The starting design is a nanobody (VHH) modelled against the large ribosomal subunit protein uL24 from Bacteria candidate phyla. All structures and binding outcomes here are computed estimates, and none has been measured.

Target sequence: MIKKGDKVKMLSGKDRGKTGKVSSVLSKADRTRVIVEGLNKVKKHQRPRKQGQKGQIIEVERAVDVSCVQLICPHCGKSTRIGHKIEGKVKARICKKCRAEIV

Starting design: QVQLQESGGGLVQPGGSLRLSCAASGTGAFSYGVGWYRQAPGKERELVASIAYSGSTHYAESVEGRFTISRDNVKNTLYLQMNSLKPEDTAMYYCRDFLYDSWGQGTQVTVSS

Here is the predicted structure of the unmutated complex.
Amino acid sequence: MIKKGDKVKMLSGKDRGKTGKVSSVLSKADRTRVIVEGLNKVKKHQRPRKQGQKGQIIEVERAVDVSCVQLICPHCGKSTRIGHKIEGKVKARICKKCRAEIV
Amino acid sequence: QVQLQESGGGLVQPGGSLRLSCAASGTGAFSYGVGWYRQAPGKERELVASIAYSGSTHYAESVEGRFTISRDNVKNTLYLQMNSLKPEDTAMYYCRDFLYDSWGQGTQVTVSS
Repeated sequence: MIKKGDKVKMLSGKDRGKTGKVSSVLSKADRTRVIVEGLNKVKKHQRPRKQGQKGQIIEVERAVDVSCVQLICPHCGKSTRIGHKIEGKVKARICKKCRAEIV
Repeated sequence: QVQLQESGGGLVQPGGSLRLSCAASGTGAFSYGVGWYRQAPGKERELVASIAYSGSTHYAESVEGRFTISRDNVKNTLYLQMNSLKPEDTAMYYCRDFLYDSWGQGTQVTVSS
């Protein structure tokens, strides 16, 4: 499972092939989406908060489905699928390329 | 952006030791994962040792027990202590920051009698 702080590679969309750090993980029922710093940005009109302030166009990062990203292992630096192993109560993440445990 | 500079290489006899350093500049250096690679002439660059943000380390089988990776977060410096050096350890050694995909310029290690 992708976690906040992981580095990921975009597998699809306008940023395919680019990498970034996961800033948020959004979990609902059977779907997980992630926000990746600096990627998947859309333009949004920011309305003034007080009368007399001018509005502006800002870019905001939009979440992508977790299936659209792949982890960059902090131990080998390669994009990888994630394996799992159970250690007591905790399911540990394992890099399928270098077999290191990913905390 | 992160810039990396290796140092500490040199010529050493078999059985000797060297300590490599990799100094980082830039915000966020070594915050995700970082490793040492080596490349002998005519061969592909290979990962030798890495240390993740958790402090967990990983070593290539060919160097396990002989090399130790460590980092100093105050100095933003990565180290590779190489003991019991063998001629097959002869290579250009590079450090790499896995968050920014930054590489250093390399430092040569030559092990020969």

Numbering is sequential along each chain and follows no antibody scheme. The nanobody sits around the target's P74–H75–C76 loop. In CDR2, S50, A52, Y53 and H58 meet target P74 and H75, while Y53 and S54 reach target V103. Framework residues Y37 and L47 engage target C76. From CDR1, Y32 lies against target D6, K7, I72 and P74 and hydrogen-bonds to the K7 and I72 backbones. In CDR3, F98 covers target P74 through G77, R96 bonds to the G77 backbone, L99 rests on K7 and K21, and D101 forms a salt bridge with K7.

Substitutions are always in the nanobody. Each mutant is made from, and compared with, the incumbent, the best design at that point.

## Mutant 1: A52I+H58G+Y100F

A52I+H58G+Y100F ranks higher than the starting design and becomes the incumbent. In CDR2, I52 presents a larger hydrophobic side chain to the same target residues, P74 and H75, while G58 gives up most of the histidine's contact with H75. In CDR3, F100 only grazes target K7, as the tyrosine did. Fuller packing at position 52 is a plausible benefit, but the substitutions cannot be credited separately.

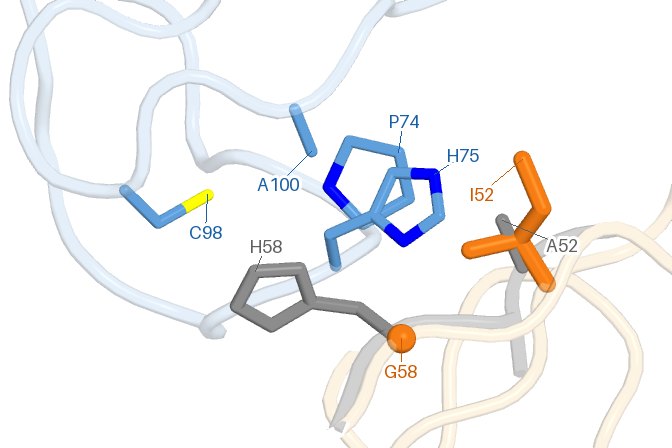
A52I and H58G near target P74, H75, C98 and A100, with old side chains gray, new ones orange and target residues blue. Only one of the repeated predictions is pictured each time, with dashes for its possible hydrogen bonds; a bond that most other predictions lack is treated as absent in the text.

## Mutant 2: I52K+S56D+F100Q

With I52K+S56D+F100Q, predicted binding is greatly reduced. The complex cannot be modelled reliably, so the new contacts are unknown. Lysine puts a charge where isoleucine lay against target P74 and H75, which may be costly, although the changes at the peripheral positions 56 and 100 could also contribute.

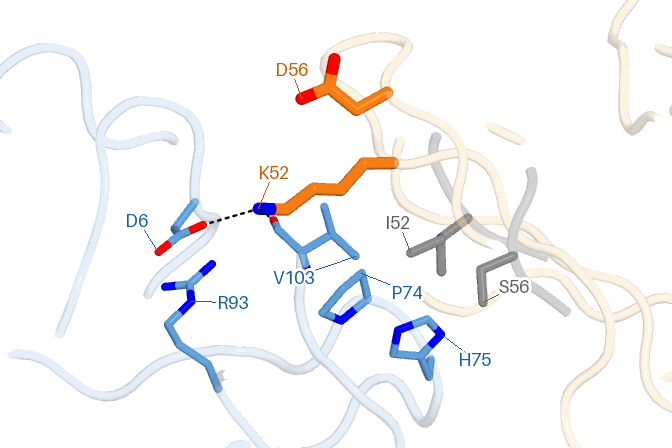
I52K and S56D with target D6, P74, H75, R93 and V103.

## Mutant 3: F100G

F100G is inferior by the score and is not kept. Neither residue does more than brush target K7, and nanobody S50 even gains a hydrogen bond to target H75, so the contacts do not explain the result. Glycine may leave CDR3 too flexible.

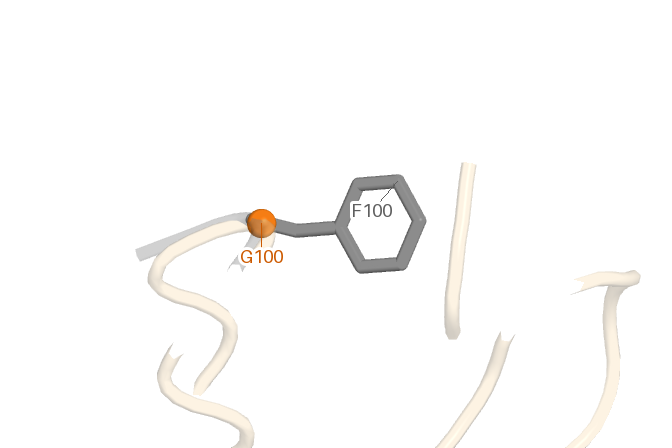
F100G, with no target residue close enough to be drawn.

## Mutant 4: G33S

G33S ranks far lower, and no dependable binding mode emerges. The incumbent's G33, next to Y32 in CDR1, makes only marginal contact with target P74. There may be no room here for even a small side chain, or the backbone may need a conformation that favors glycine.

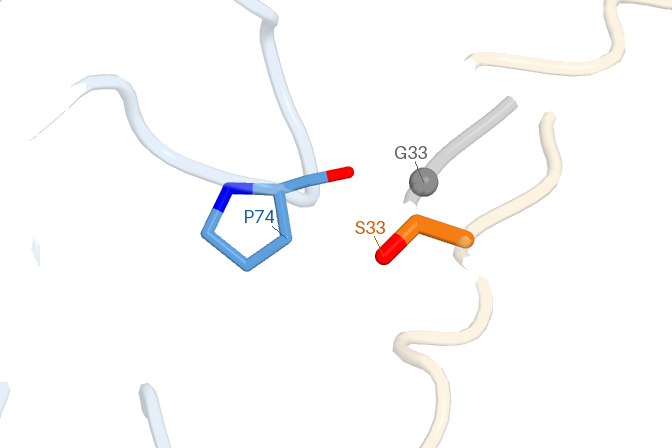
G33S beside target P74.

## Mutant 5: G33T+S50H+F98S

Predicted binding falls sharply for G33T+S50H+F98S, whose placement on the target is uncertain. The mutant replaces the glycine beside target P74, the serine that bonds to the H75 backbone, and the aromatic ring covering P74 through G77. Mutant 4 suggests that losing G33 could suffice, so little can be concluded about the other substitutions.

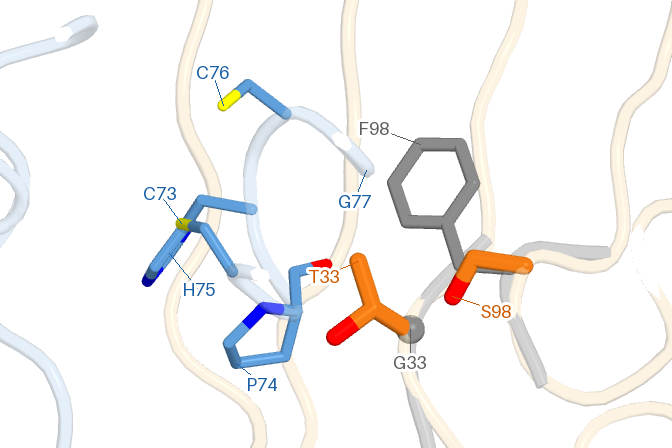
F98S and G33T laid onto the earlier design's pose, with target C73, P74, H75, C76 and G77.

## Mutant 6: S56T

S56T leaves predicted binding essentially unchanged, and the incumbent stays. Threonine's extra methyl group turns a glancing approach to target H75 into real packing. Elsewhere, nanobody R96 gains a hydrogen bond to the target G77 backbone, while S50 loses its packing against H75. These shifts may roughly cancel.

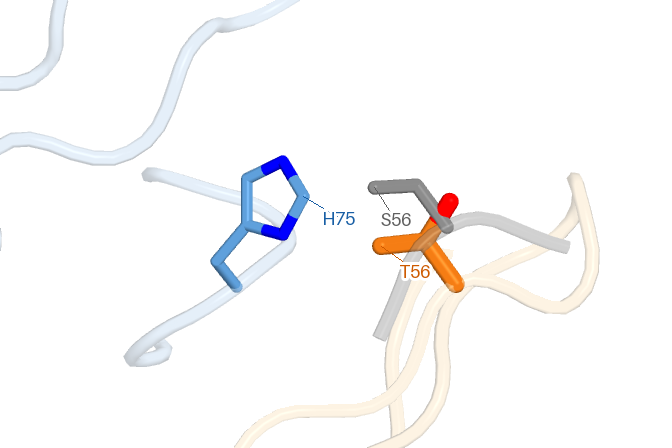
S56T beside target H75.

## Mutant 7: L99W

L99W is superior by the score and is carried forward. Like leucine, this CDR3 tryptophan lies against target K7 and K21 and bonds to K7 through its own backbone. The broad indole ring probably covers the lysines' aliphatic stems better and may attract their charged ends.

Elsewhere in the nanobody, S50 gains a hydrogen bond to target H75, I52 reaches I102, and S54 makes contact with V103. The salt bridge between nanobody D101 and target K7 disappears, so it seems dispensable.

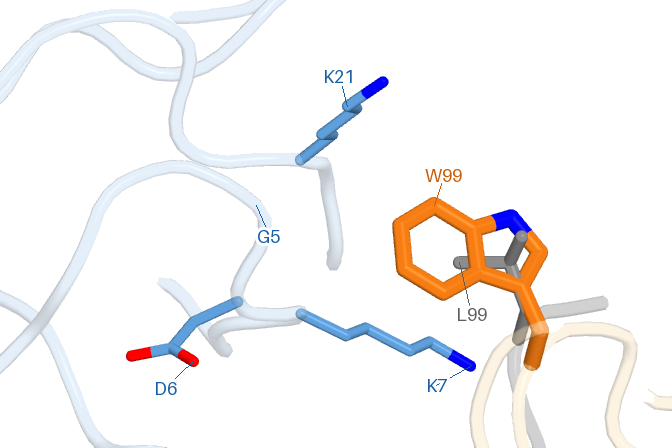
L99W with target G5, D6, K7 and K21.

## Mutant 8: F98I

F98I improves predicted binding and becomes the incumbent. Phenylalanine spanned target P74 through G77 and made a backbone hydrogen bond to K7, whereas isoleucine retains only the packing against P74 and G77. Nanobody S56 now bonds to the target E101 backbone and R96 to the C76 backbone, while S50 loses its bond to the H75 backbone. The compact, β-branched side chain may let the target loop settle better against the surrounding residues, outweighing the direct contacts it gives up.

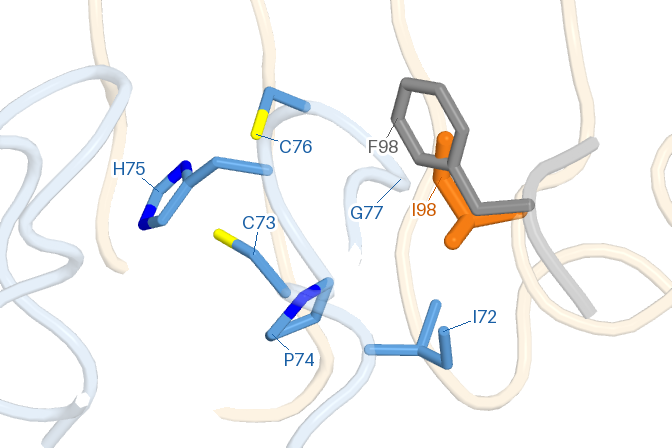
F98I against target residues I72 through G77.

## Mutant 9: Y32R

Y32R is far inferior by the score and yields no trustworthy model of the complex. The tyrosine lay across target D6, K7 and P74 and hydrogen-bonded to the K7 and I72 backbones. Arginine could in principle pair with D6, but it probably cannot reproduce the ring's fit, and it brings positive charge close to K7.

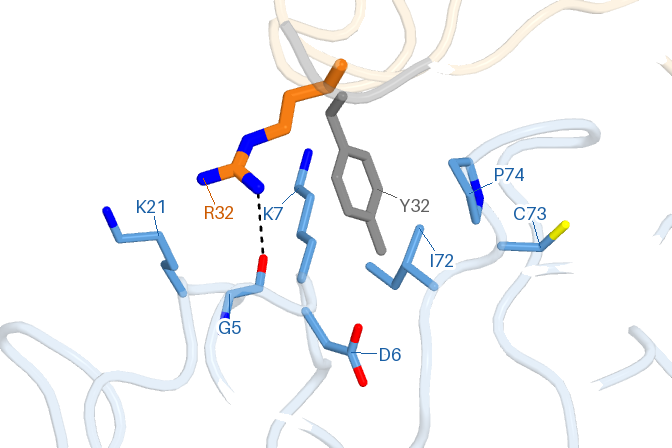
Y32R with target G5, D6, K7, K21, I72, C73 and P74.

## Mutant 10: T57L+G58H+I98F

T57L+G58H+I98F ranks well below the incumbent. In CDR2, L57 stays at the fringe of target H75, as threonine did, while H58 packs against target H75 and A100. F98 recovers its earlier contacts, and S50 regains its bond to the H75 backbone, but the bonds from S56 to target E101 and from R96 to target C76 are lost. Undoing mutant 8 probably explains part of the large drop, though the contributions are not separated.

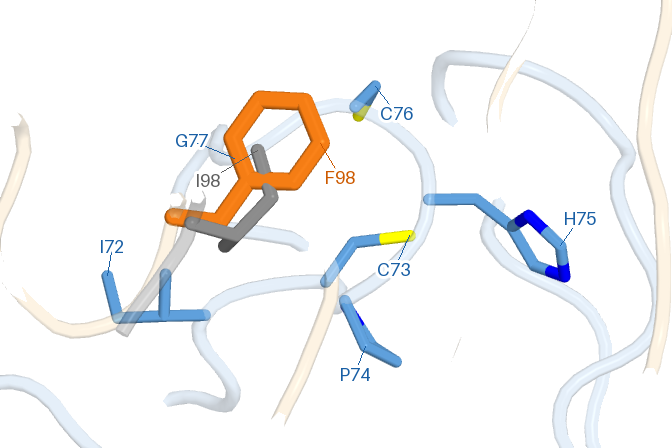
I98F against target residues I72 through G77.

## Mutant 11: I52V

Predicted binding is reduced by I52V. Valine, one carbon smaller, still meets target P74 and H75 but no longer reaches I102, and the neighboring nanobody residue Y53 loses contact with P74. Isoleucine's extra length appears to help fill this hydrophobic site.

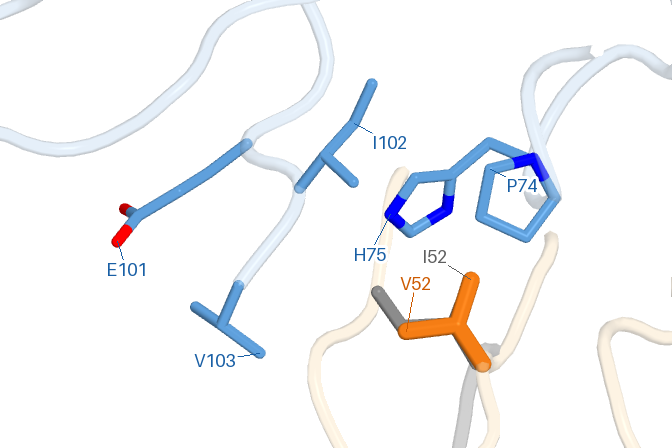
I52V with target P74, H75, E101, I102 and V103.

## Mutant 12: I52H

I52H ranks much lower than the incumbent. Histidine keeps the contact with target P74 but loses H75 and I102, and nanobody Y53 again comes away from P74. Size alone is apparently insufficient, since a flat, polar ring seems to fit here even less well than the smaller valine.

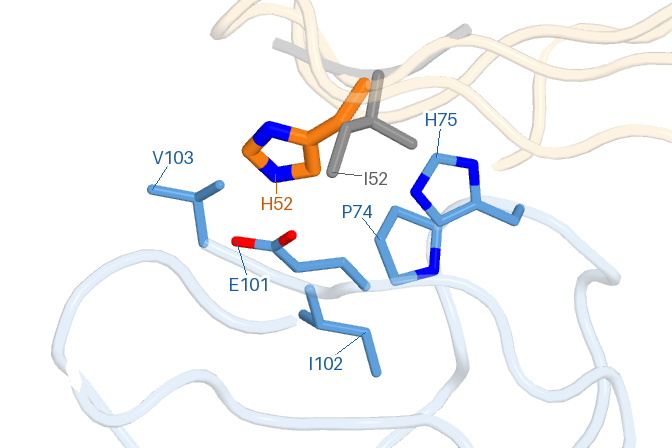
I52H with target P74, H75, E101, I102 and V103.

## Mutant 13: G58H

G58H is about level with the incumbent by the score and is not adopted. Where glycine hardly met target H75, histidine rests against target H75 and A100 and hydrogen-bonds to the target C98 backbone. The loss of the bond from nanobody S56 to target E101 may offset these gains. This neutral result suggests that position 58 was not the main cause of the outcome in mutant 1 or 10, although the surrounding residues differ.

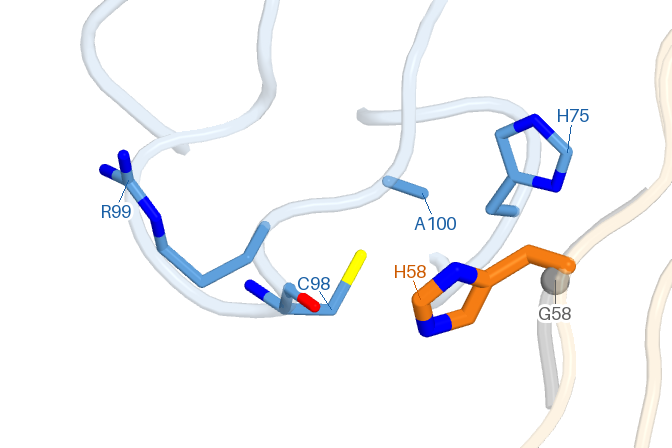
G58H with target H75, C98, R99 and A100.

## Mutant 14: S56P

S56P ranks lower and is set aside. Proline contacts target V103 but cannot donate the hydrogen bond that serine made to the target E101 backbone, and nanobody Y53 loses its packing against P74. Mutant 13 lost the same bond at no net cost, so proline's constraint on the CDR2 backbone may also matter. Threonine, tolerated earlier, keeps both a hydroxyl and an ordinary backbone.

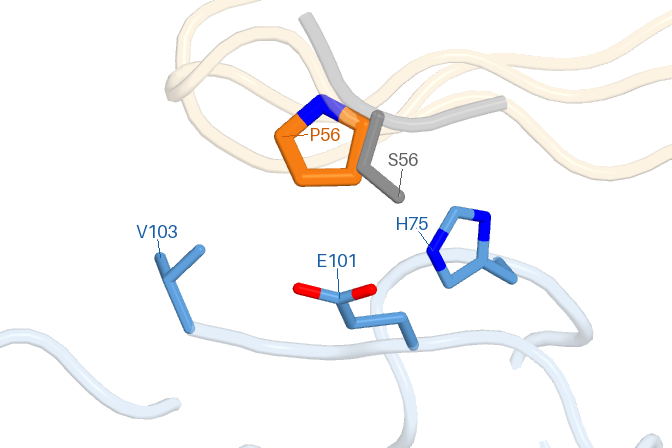
S56P with target H75, E101 and V103.

## Mutant 15: I98L

I98L is inferior by the score. Leucine keeps the contact with target G77 and restores the backbone hydrogen bond to K7, but it no longer packs against P74. The two side chains are isomers, so shape is the likely cause, with branching near the backbone suiting this loop better. Leucine and phenylalanine both make the K7 bond yet rank below isoleucine, which suggests that the bond is not decisive.

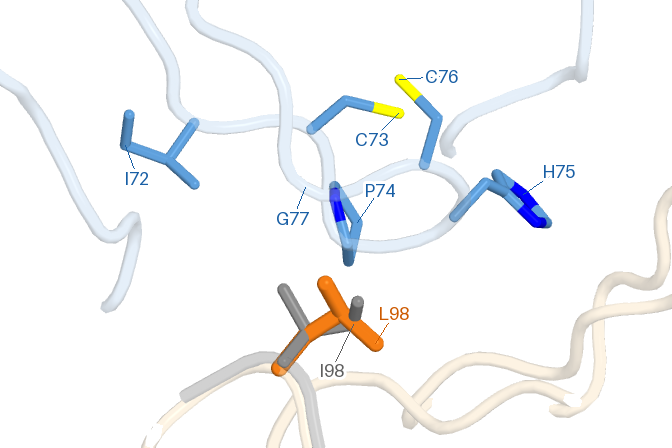
I98L against target residues I72 through G77.

## Mutant 16: W99K

With W99K, predicted binding drops steeply, and the model cannot place the nanobody with confidence. Tryptophan covered target K7 and K21, and lysine replaces that broad surface with a flexible, positively charged chain. Repulsion and lost packing are both plausible, given that leucine and tryptophan, both uncharged, are accommodated.

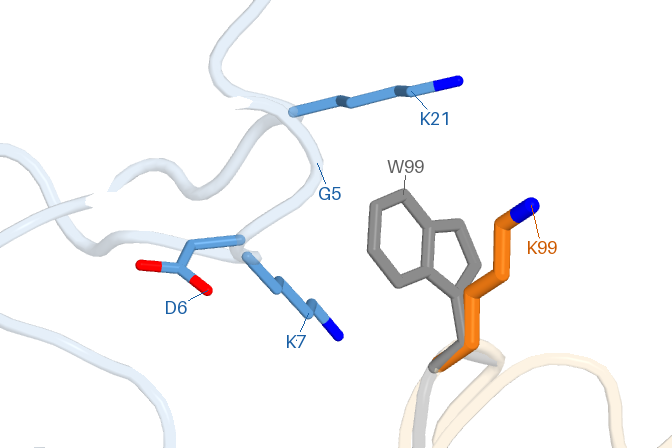
W99K laid onto the earlier design's pose, with target G5, D6, K7 and K21.

## Mutant 17: I52T

I52T reduces predicted binding. As with valine, the contacts with target P74 and H75 survive, I102 is out of reach, and nanobody Y53 loses P74. Nanobody S56 gains contact with target V103 without making up the difference. The resemblance to valine suggests that the shorter side chain matters more than the added hydroxyl.

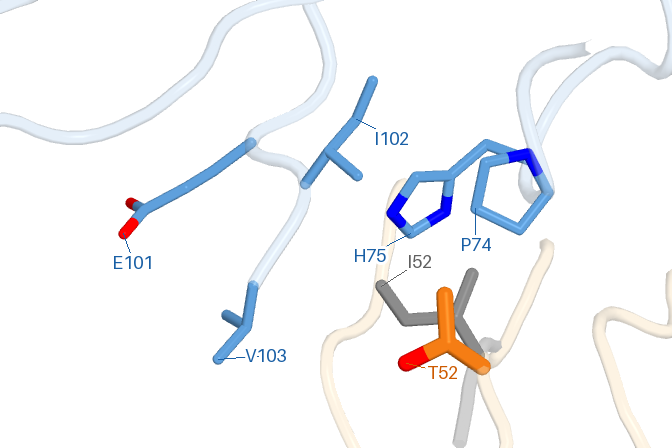
I52T with target P74, H75, E101, I102 and V103.

## Mutant 18: G33R+S56A+G58D

G33R+S56A+G58D ranks far lower, with no reliable pose from which to read contacts. It places a long side chain beside target P74, removes the serine that bonded to the target E101 backbone, and adds a charge near target H75. Every mutant that replaces G33 fares this way, making G33R the likeliest cause, though it is not isolated here.

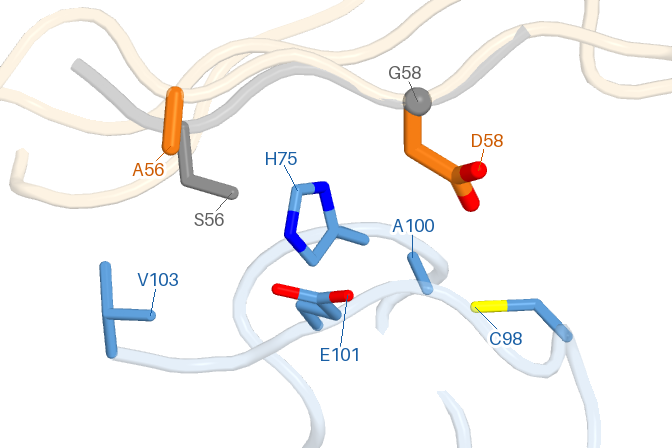
S56A and G58D laid onto the earlier design's pose, with target H75, C98, A100, E101 and V103.

## The resulting design

The best design overall is mutant 8, which carries A52I+H58G+F98I+L99W+Y100F. It ranks far higher than the starting design, and its interface is predicted with confidence.

Final sequence: QVQLQESGGGLVQPGGSLRLSCAASGTGAFSYGVGWYRQAPGKERELVASIIYSGSTGYAESVEGRFTISRDNVKNTLYLQMNSLKPEDTAMYYCRDIWFDSWGQGTQVTVSS

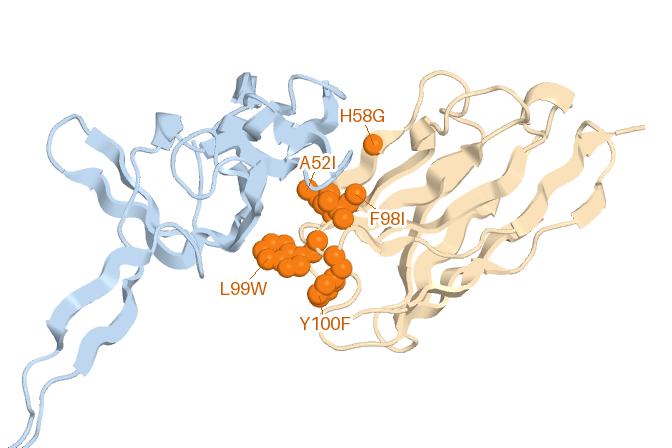
The whole final complex, with the target pale blue, the nanobody pale orange and the side chains that differ from the start as orange spheres.

## What the target favors

The predictions favor close hydrophobic packing around target P74, together with uncharged cover for target K7 and K21. Nanobody position 52 does best with isoleucine, which spans target P74, H75 and I102, while shorter side chains and a polar ring rank lower. Position 98 prefers isoleucine to leucine or phenylalanine against target P74 and G77. Position 99 favors a broad aromatic ring over the lysines, and Y32 supplies both packing and hydrogen bonds beside target D6, K7 and I72.

Polar nanobody residues surround this core. S50 bonds to target H75, Y53 to R93, S56 to the E101 backbone, and Y37 and R96 to the C76 backbone, with L47 also resting against C76. Of these, only position 56 is varied alone, and a small hydroxyl-bearing residue suits it. Position 58 accepts glycine or histidine, and position 100 does better with phenylalanine than glycine despite little direct contact.

The predictions argue against any side chain at position 33, positive charge at 32 or 99, and proline at 56. Throughout, they favor side chains that fit the site and preserve their neighbors' interactions over those that simply touch more of the target.